# Mutating a helical minibinder against a Treponema HU protein

The surface we are covering is a helix near the C-terminus of an HU family DNA-binding protein from Treponema, plus nearby loops. The helix is charged at one end and largely hydrophobic toward the other, and our 72-residue minibinder lays two helices against it.

Here is the target: MNKKIVRADLAEDLYNSYSDKFGREEAARIIDHIILKMKSEVADGNTIELRGFGTLYAKKRNGRKNARNPKTGETKNIPPHYVAAFKAGRELKNALLVLDAMNS

And here is the starting binder: SPEEEKMRKLLKIVRVLAHLIREEVAVTREFRAKVRAGTASDDDRAQFRSSKAFLAWLRRKLRIWMRRVAAQ

Predicted complex (target, then binder):
Amino acid sequence: MNKKIVRADLAEDLYNSYSDKFGREEAARIIDHIILKMKSEVADGNTIELRGFGTLYAKKRNGRKNARNPKTGETKNIPPHYVAAFKAGRELKNALLVLDAMNS
Amino acid sequence: SPEEEKMRKLLKIVRVLAHLIREEVAVTREFRAKVRAGTASDDDRAQFRSSKAFLAWLRRKLRIWMRRVAAQ
């Protein structure tokens, strides 16, 4: 079953696990805070290493001179720039082996 | 036959889970030893929690797939 999990689903799961500690709005604010912190750190060029899960970071691309648009044939330069990147950690990679086996 | 292929796929999933569980038990044991010895860093304690949770997840998955094998 392919589900799209959104931020609200994570907040609801957190609330359900800890409803004796805080309410739904507080759970949502906690999730919002973590996401904002992760964005701001990566935007500053820092790396978020969550061992087992993965590493989120900004990756620098070198760019390309005289890149040709295959649709138009026109060329232009693509300057160096940053993109967001993720590298799966050990536990996540191992969990995906189970998914591979399910689809083999 | 289709039945044989279904069983082969089920057993492959079970074998992968069993292998991963054996490896994760060893990882959990290493971190537990550091915690019990009082030499664990904050990061070591976090990895212990993560490894235990992942091992529990693997075991829940194995239980599900073993039930499907038994139902054949």
């Amino acid at each position: 079953m392919n589900k799209k999990i959104v931020r609200a689903d994570l907040a609801e799961d957190l609330y359900n696990s800890y409803s004796d500690k805080f309410g739904r709005e507080e759970a949502a604010r906690i999730i919002d805070h973590i996401i904002l912190k992760m964005k701001s750190e990566v935007a500053d060029g820092n790396t978020i290493e969550l061992r087992g899960f993965g590493t989120l970071y900004a990756k620098k691309r070198n760019g390309r001179k005289n890149a040709r648009n295959p649709k138009t044939g026109e060329t232009k330069n693509i300057p160096p720039h940053y993109v967001a990147a993720f590298k799966a950690g050990r536990e996540l990679k191992n969990a995906l082996l189970v998914l591979d086996a399910m689809n083999s | 036959s289709p039945e044989e292929e279904k069983m082969r796929k089920l057993l492959k999933i079970v074998r992968v889970l069993a292998h991963l569980i054996r490896e994760e038990v060893a990882v959990t044991r290493e971190f537990r030893a550091k915690v019990r010895a009082g030499t664990a860093s904050d990061d070591d304690r976090a990895q212990f929690r993560s490894s235990k949770a992942f091992l529990a997840w693997l075991r829940r998955k194995l239980r599900i797939w073993m039930r499907r094998v038994a139902a054949q």

Every structure, gain, loss and tie you will see is computed, not measured. Mutations are always in the binder, while Arg51 and residues 90 to 104 belong to the target. We compare each mutant with the baseline, the best design so far.

## Isoleucine 13 to alanine, valine 14 to aspartate, glutamate 24 to aspartate

Ile13 rests on the target's Ala101 and Met102, and Val14 has no steady partner. Glu24 pairs with Arg90 but lies near the like-charged Glu91. Under these mutations, predicted affinity moves upward, giving us a new baseline.

Ala13 only grazes Ala101, and neither aspartate engages the target. The pose shifts: binder Lys12 reaches Ala101, His19 hydrogen-bonds to Asn94 and Glu23 meets Arg90, while Leu17, Val27 and Ser50 lose contacts. Reseating or reduced repulsion may help, but we cannot credit any single mutation.

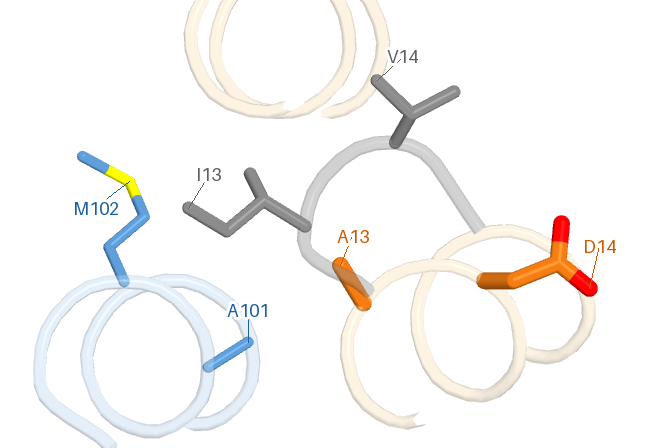
Isoleucine 13 to alanine and valine 14 to aspartate, with old side chains gray, new ones orange, and target Ala101 and Met102 blue. These views use one predicted model apiece and draw its polar contacts as dashes; the text follows the consensus of the predictions, so the two can differ.

## Glutamine 47 to asparagine

Gln47 lies against the target's Arg51. In silico, this mutation should lower affinity. Asn47 keeps that contact, but a backbone hydrogen bond between binder Asp43 and Arg51 disappears. Perhaps the shorter side chain changes how the loop sits.

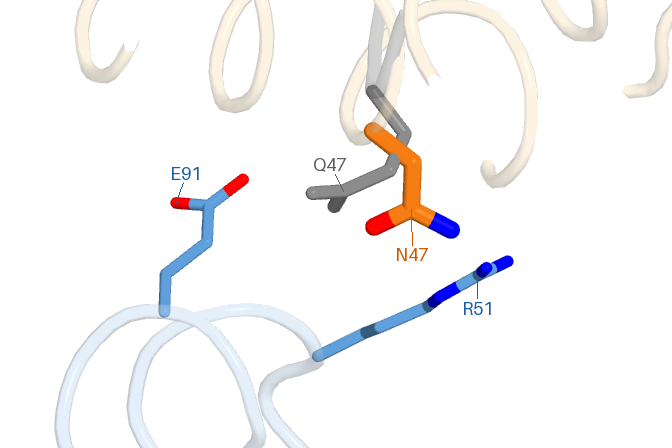
Glutamine 47 to asparagine, with target Arg51 and Glu91.

## Arginine 45 to tyrosine

Arg45, on the second helix, has no lasting target contact. Tyrosine is predicted to improve binding, and we carry it forward. It has no partner either, so the contacts do not explain the gain.

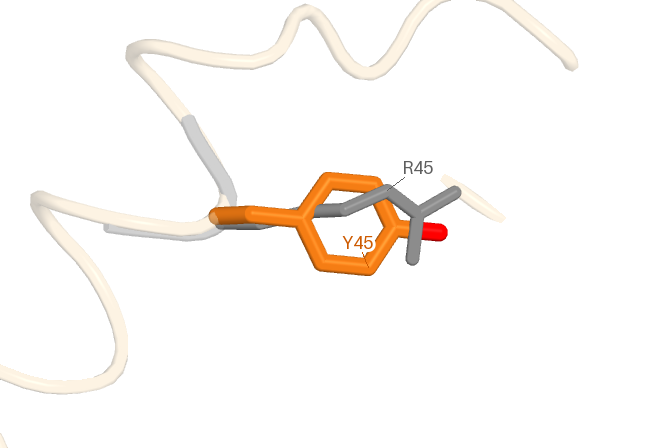
Arginine 45 to tyrosine, with no target residue close enough to draw.

## Glutamate 30 to phenylalanine, phenylalanine 54 to leucine, leucine 58 to tyrosine

Glu30 forms a salt bridge with the target's Arg90. Phe54 covers Glu91 and Ala95, and Leu58 sits against Asn94, Ala95 and Val98. This mutant's predicted binding is far weaker than the baseline's. No reliable pose emerges, plausibly because a charge pair and the central packing are disturbed together.

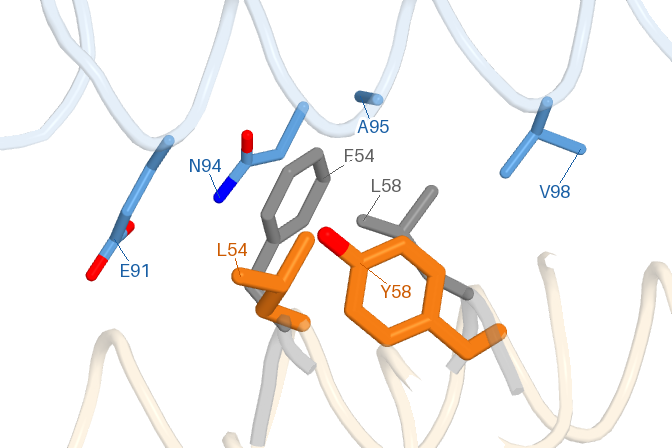
Leucine 58 to tyrosine and phenylalanine 54 to leucine, with target Glu91, Asn94, Ala95 and Val98.

## Glutamate 23 to glutamine, aspartate 44 to glutamate, leucine 55 to phenylalanine

Glu23 pairs with the target's Arg90 and hydrogen-bonds to Asn94. Asp44 pairs with Arg51, and Leu55 brushes Asn94. Against the baseline, the mutations are predicted to leave a poorer binder.

Glu44 keeps its salt bridge, but Gln23 and Phe55 hardly reach the target. Binder Asp43 loses its bridge to Arg51, Gln47 its hydrogen bond to Glu91, and Leu58 its contact with Asn94. The thinner polar network may be responsible.

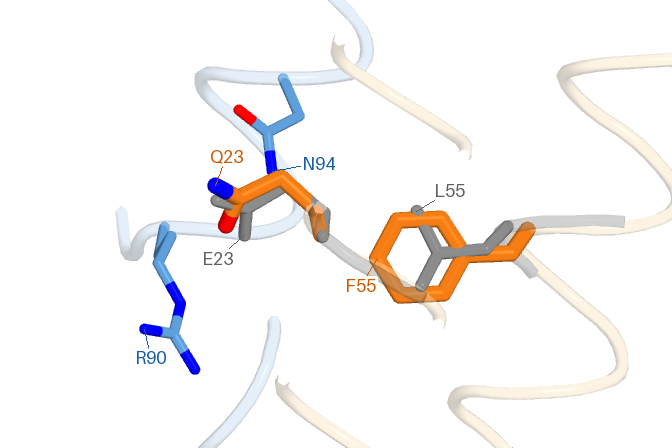
Glutamate 23 to glutamine and leucine 55 to phenylalanine, with target Arg90 and Asn94.

## Isoleucine 64 to alanine

Ile64 has no steady contact with the target. With alanine, the modelled association is on par with the baseline, which we keep. Ala64 also stays clear, so this bulk seems dispensable.

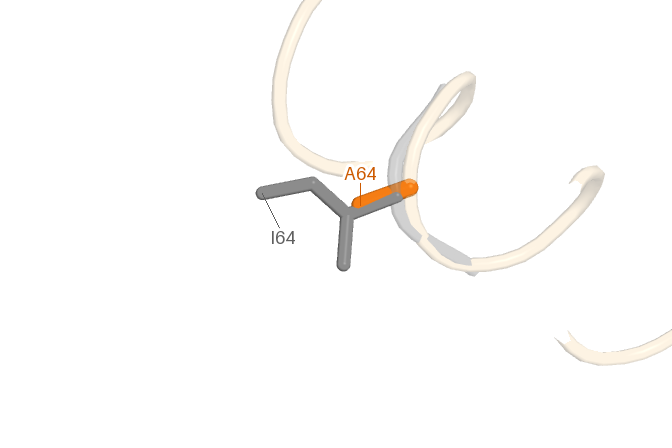
Isoleucine 64 to alanine, with no target residue in range.

## Glutamate 23 to valine, glutamine 47 to asparagine, leucine 55 to tyrosine

Again, Glu23 holds the target's Arg90 and Asn94, Gln47 contacts Arg51 and Glu91, and Leu55 skims Asn94. Under these mutations, predicted affinity hardly moves, so the baseline stays.

Val23 keeps only packing on Arg90, Asn47 keeps only Arg51, and binder Leu58 leaves Asn94. But Tyr55 lies against Glu91 and Asn94 and hydrogen-bonds to the latter, which may offset the losses.

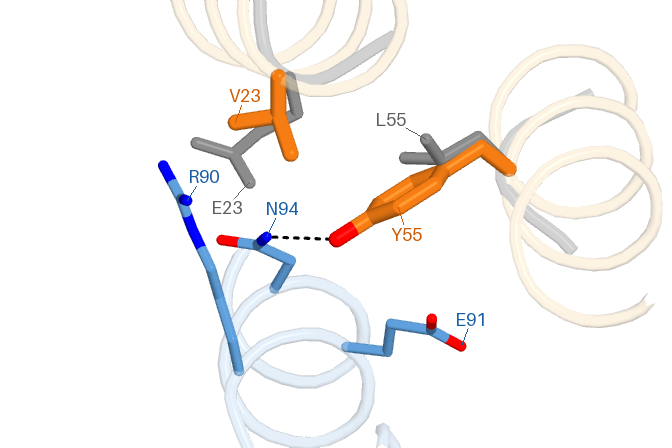
Glutamate 23 to valine and leucine 55 to tyrosine, with target Arg90, Glu91 and Asn94.

## Serine 51 to alanine

The binder's Ser51 hydrogen-bonds to the target's Glu91. In silico, alanine should not appreciably alter affinity, and we keep serine. Ala51 only grazes Glu91, suggesting that the hydrogen bond contributes little.

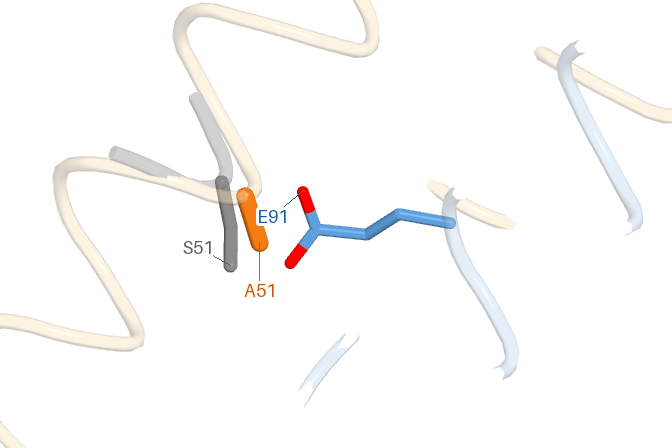
Serine 51 to alanine, with target Glu91.

## Alanine 46 to arginine

Ala46 has no regular partner on the target. Arginine is predicted to improve binding, and this mutant becomes the baseline. Arg46 finds no steady partner either, leaving the gain unexplained.

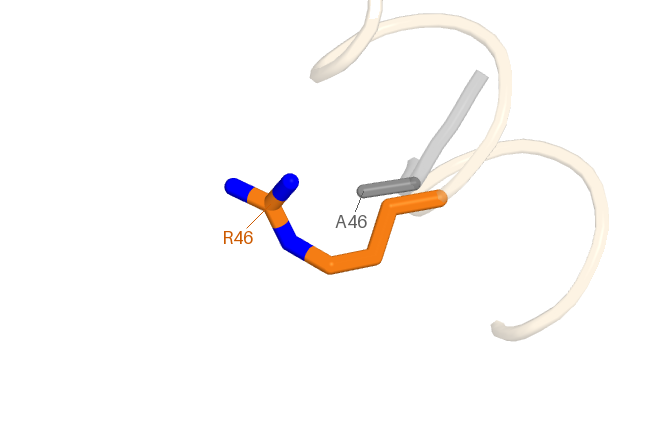
Alanine 46 to arginine, with no target residue near enough to show.

## Phenylalanine 54 to serine

Phe54 spreads its ring over the target's Glu91 and Ala95. This mutant's computed binding is far weaker than the baseline's, and it has no dependable pose. A small polar side chain presumably cannot replace that broad nonpolar surface.

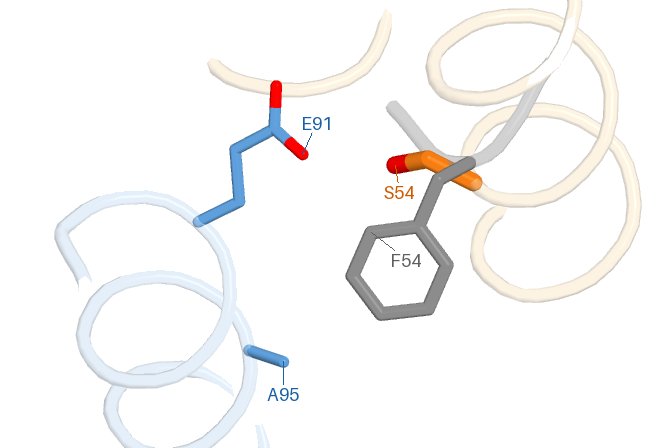
Phenylalanine 54 to serine, with target Glu91 and Ala95.

## Leucine 58 to alanine

Leu58 nestles among the target's Asn94, Ala95 and Val98. Against the baseline, alanine is predicted to leave a much poorer binder. Ala58 just reaches Val98, and binder Glu30 loses its salt bridge to Arg90. We have probably opened a gap in the middle of the interface.

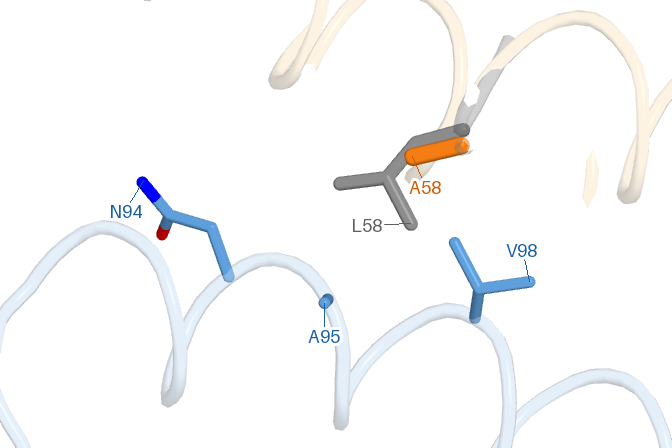
Leucine 58 to alanine, with target Asn94, Ala95 and Val98.

## Serine 51 to leucine

We return to binder Ser51 and its hydrogen bond with the target's Glu91. With leucine, the modelled association is disfavored relative to the baseline. Leu51 presses against Glu91. Since alanine is tolerated, the likely trouble is greasy bulk beside a carboxylate, rather than the missing bond.

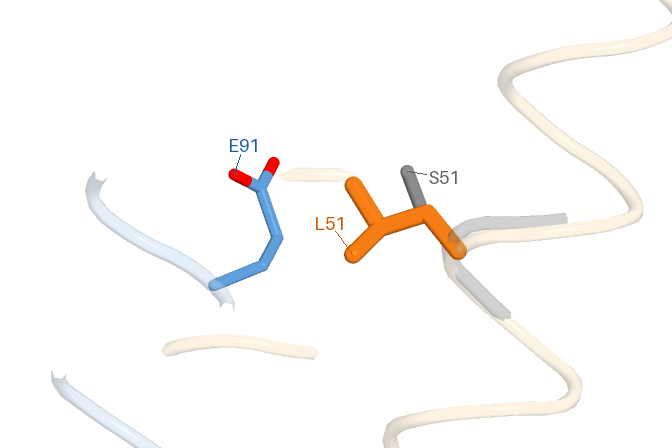
Serine 51 to leucine, with target Glu91.

## Methionine 7 to glutamine

Met7, early in the first helix, makes no steady target contact. Under this mutation, predicted affinity stays about level, and the baseline stands. Gln7 likewise sits outside the interface, which probably explains the tie.

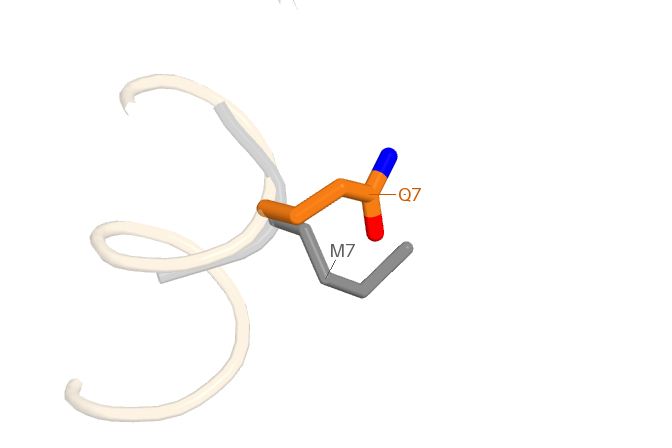
Methionine 7 to glutamine, with no target residue within drawing distance.

## Arginine 60 to lysine, arginine 63 to threonine, isoleucine 64 to glycine

None of these second-helix residues steadily touches the target. In silico, the mutations should leave affinity about the same, so we do not adopt them. The replacements make no contacts either, and even glycine, usually unfavorable in a helix, appears tolerated here.

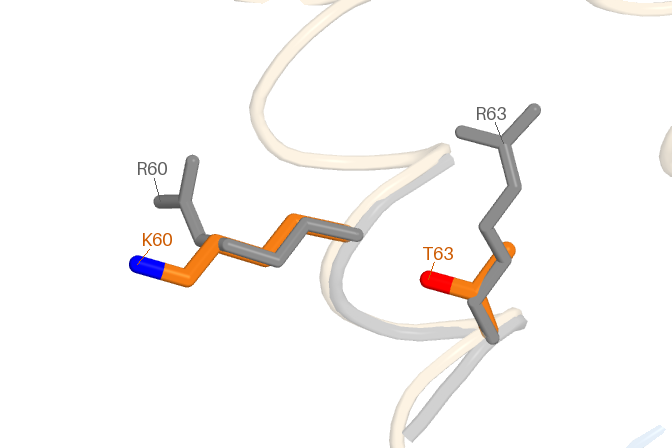
Arginine 60 to lysine and arginine 63 to threonine, with no target residue nearby to draw.

## Alanine 13 to glycine, aspartate 43 to glutamate, tryptophan 65 to tyrosine

Ala13 grazes the target's Ala101, Asp43 pairs with Arg51, and Trp65 covers Ala101 and Met102. Together the mutations have essentially no predicted effect on binding, and the baseline holds.

Gly13 loses contact, Glu43 scarcely meets Arg51, and binder Leu62 leaves Val98. Tyr65 preserves the aromatic packing and adds a hydrogen bond to the backbone of Ala101, possibly compensating.

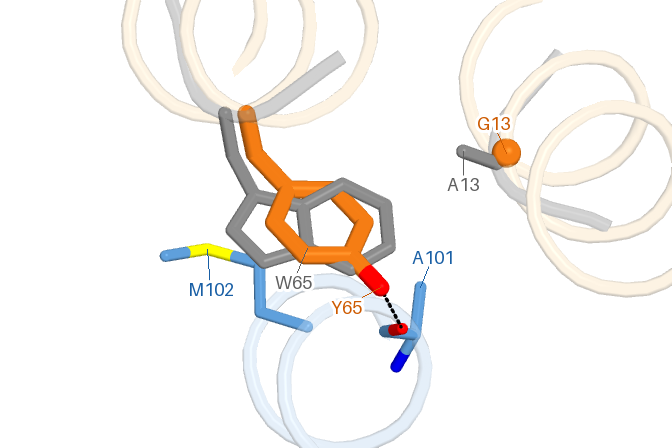
Tryptophan 65 to tyrosine and alanine 13 to glycine, with target Ala101 and Met102.

## Leucine 20 to phenylalanine

Leu20 leans on the target's Asn94. This mutant's predicted binding falls far below the baseline's.

Phe20 reaches both Asn94 and Val98, and binder Lys61 gains Val98 too. But binder Lys12 leaves Ala101, Val16 leaves Val98, and Glu23 loses its hydrogen bond to Asn94. The larger ring seems to wedge its neighbors away.

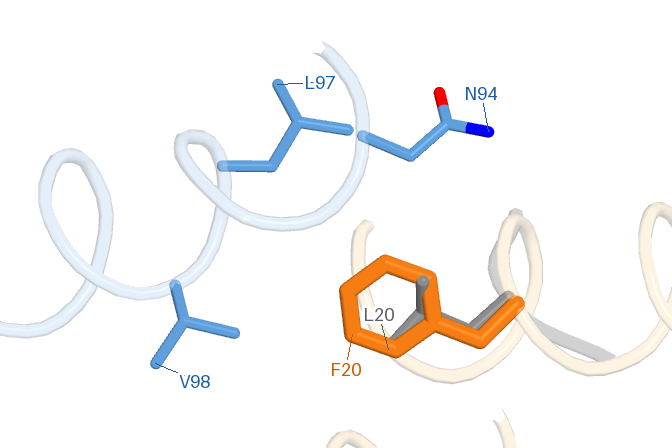
Leucine 20 to phenylalanine, with target Asn94, Leu97 and Val98.

## Lysine 9 to leucine, leucine 20 to glutamate, aspartate 44 to glutamine

Lys9 brushes the target's Ser104, Leu20 rests on Asn94, and Asp44 pairs with Arg51. Against the baseline, the mutations are predicted to leave a far poorer binder, with no trustworthy pose. Burying a charge at position 20 could contribute, as could neutralizing Asp44, but we cannot separate the effects.

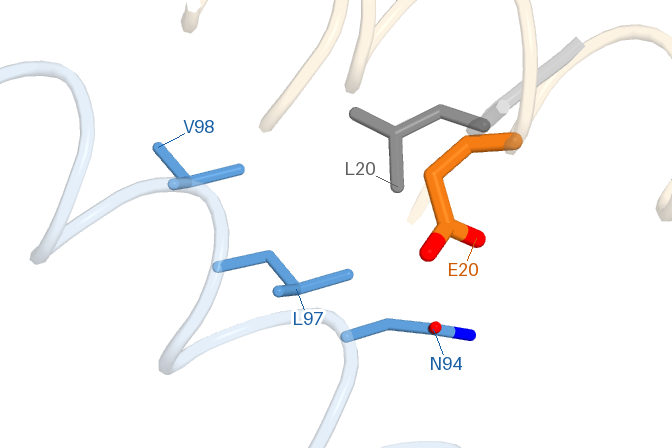
Leucine 20 to glutamate, laid onto the earlier design's pose, with target Asn94, Leu97 and Val98.

## What this target wants

Our best design carries isoleucine 13 to alanine, valine 14 to aspartate, glutamate 24 to aspartate, arginine 45 to tyrosine and alanine 46 to arginine. It is predicted to bind far better than the start, with a confidently modelled interface.

Here is its sequence: SPEEEKMRKLLKADRVLAHLIREDVAVTREFRAKVRAGTASDDDYRQFRSSKAFLAWLRRKLRIWMRRVAAQ

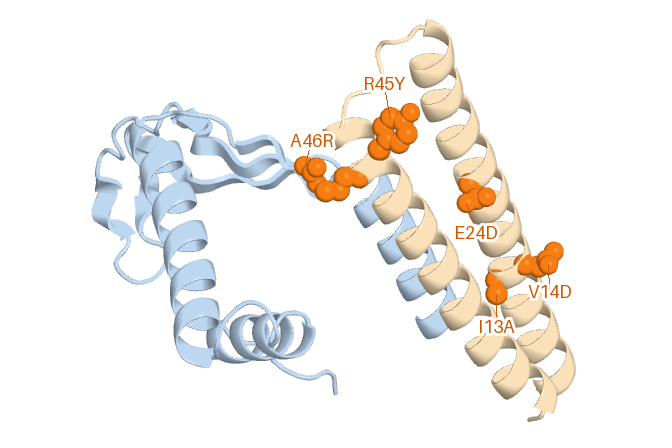
The final complex, with the target pale blue, the binder pale orange and side chains that differ from the start as orange spheres.

The predictions favor a closely fitted hydrophobic center: phenylalanine at binder position 54 over the target's Glu91 and Ala95, leucine at 58 among Asn94, Ala95 and Val98, and leucine at 20 against Asn94. Binder Val16, Leu62 and an aromatic residue at 65 extend that packing across the patch from Leu97 to Met102.

Around it, the favored design places acidic Glu23 and Glu30 against the target's Arg90, and Asp43 and Asp44 against Arg51, while His19 and Glu23 hydrogen-bond to Asn94. Some of these polar contacts appear replaceable when others form. Binder position 47 favors glutamine over asparagine, and position 51 a small side chain. Tyr45 and Arg46 help in the models for reasons the contacts do not reveal.

Above all, the predictions warn against shrinking binder positions 54 or 58, enlarging 20, or putting hydrophobic bulk at 51.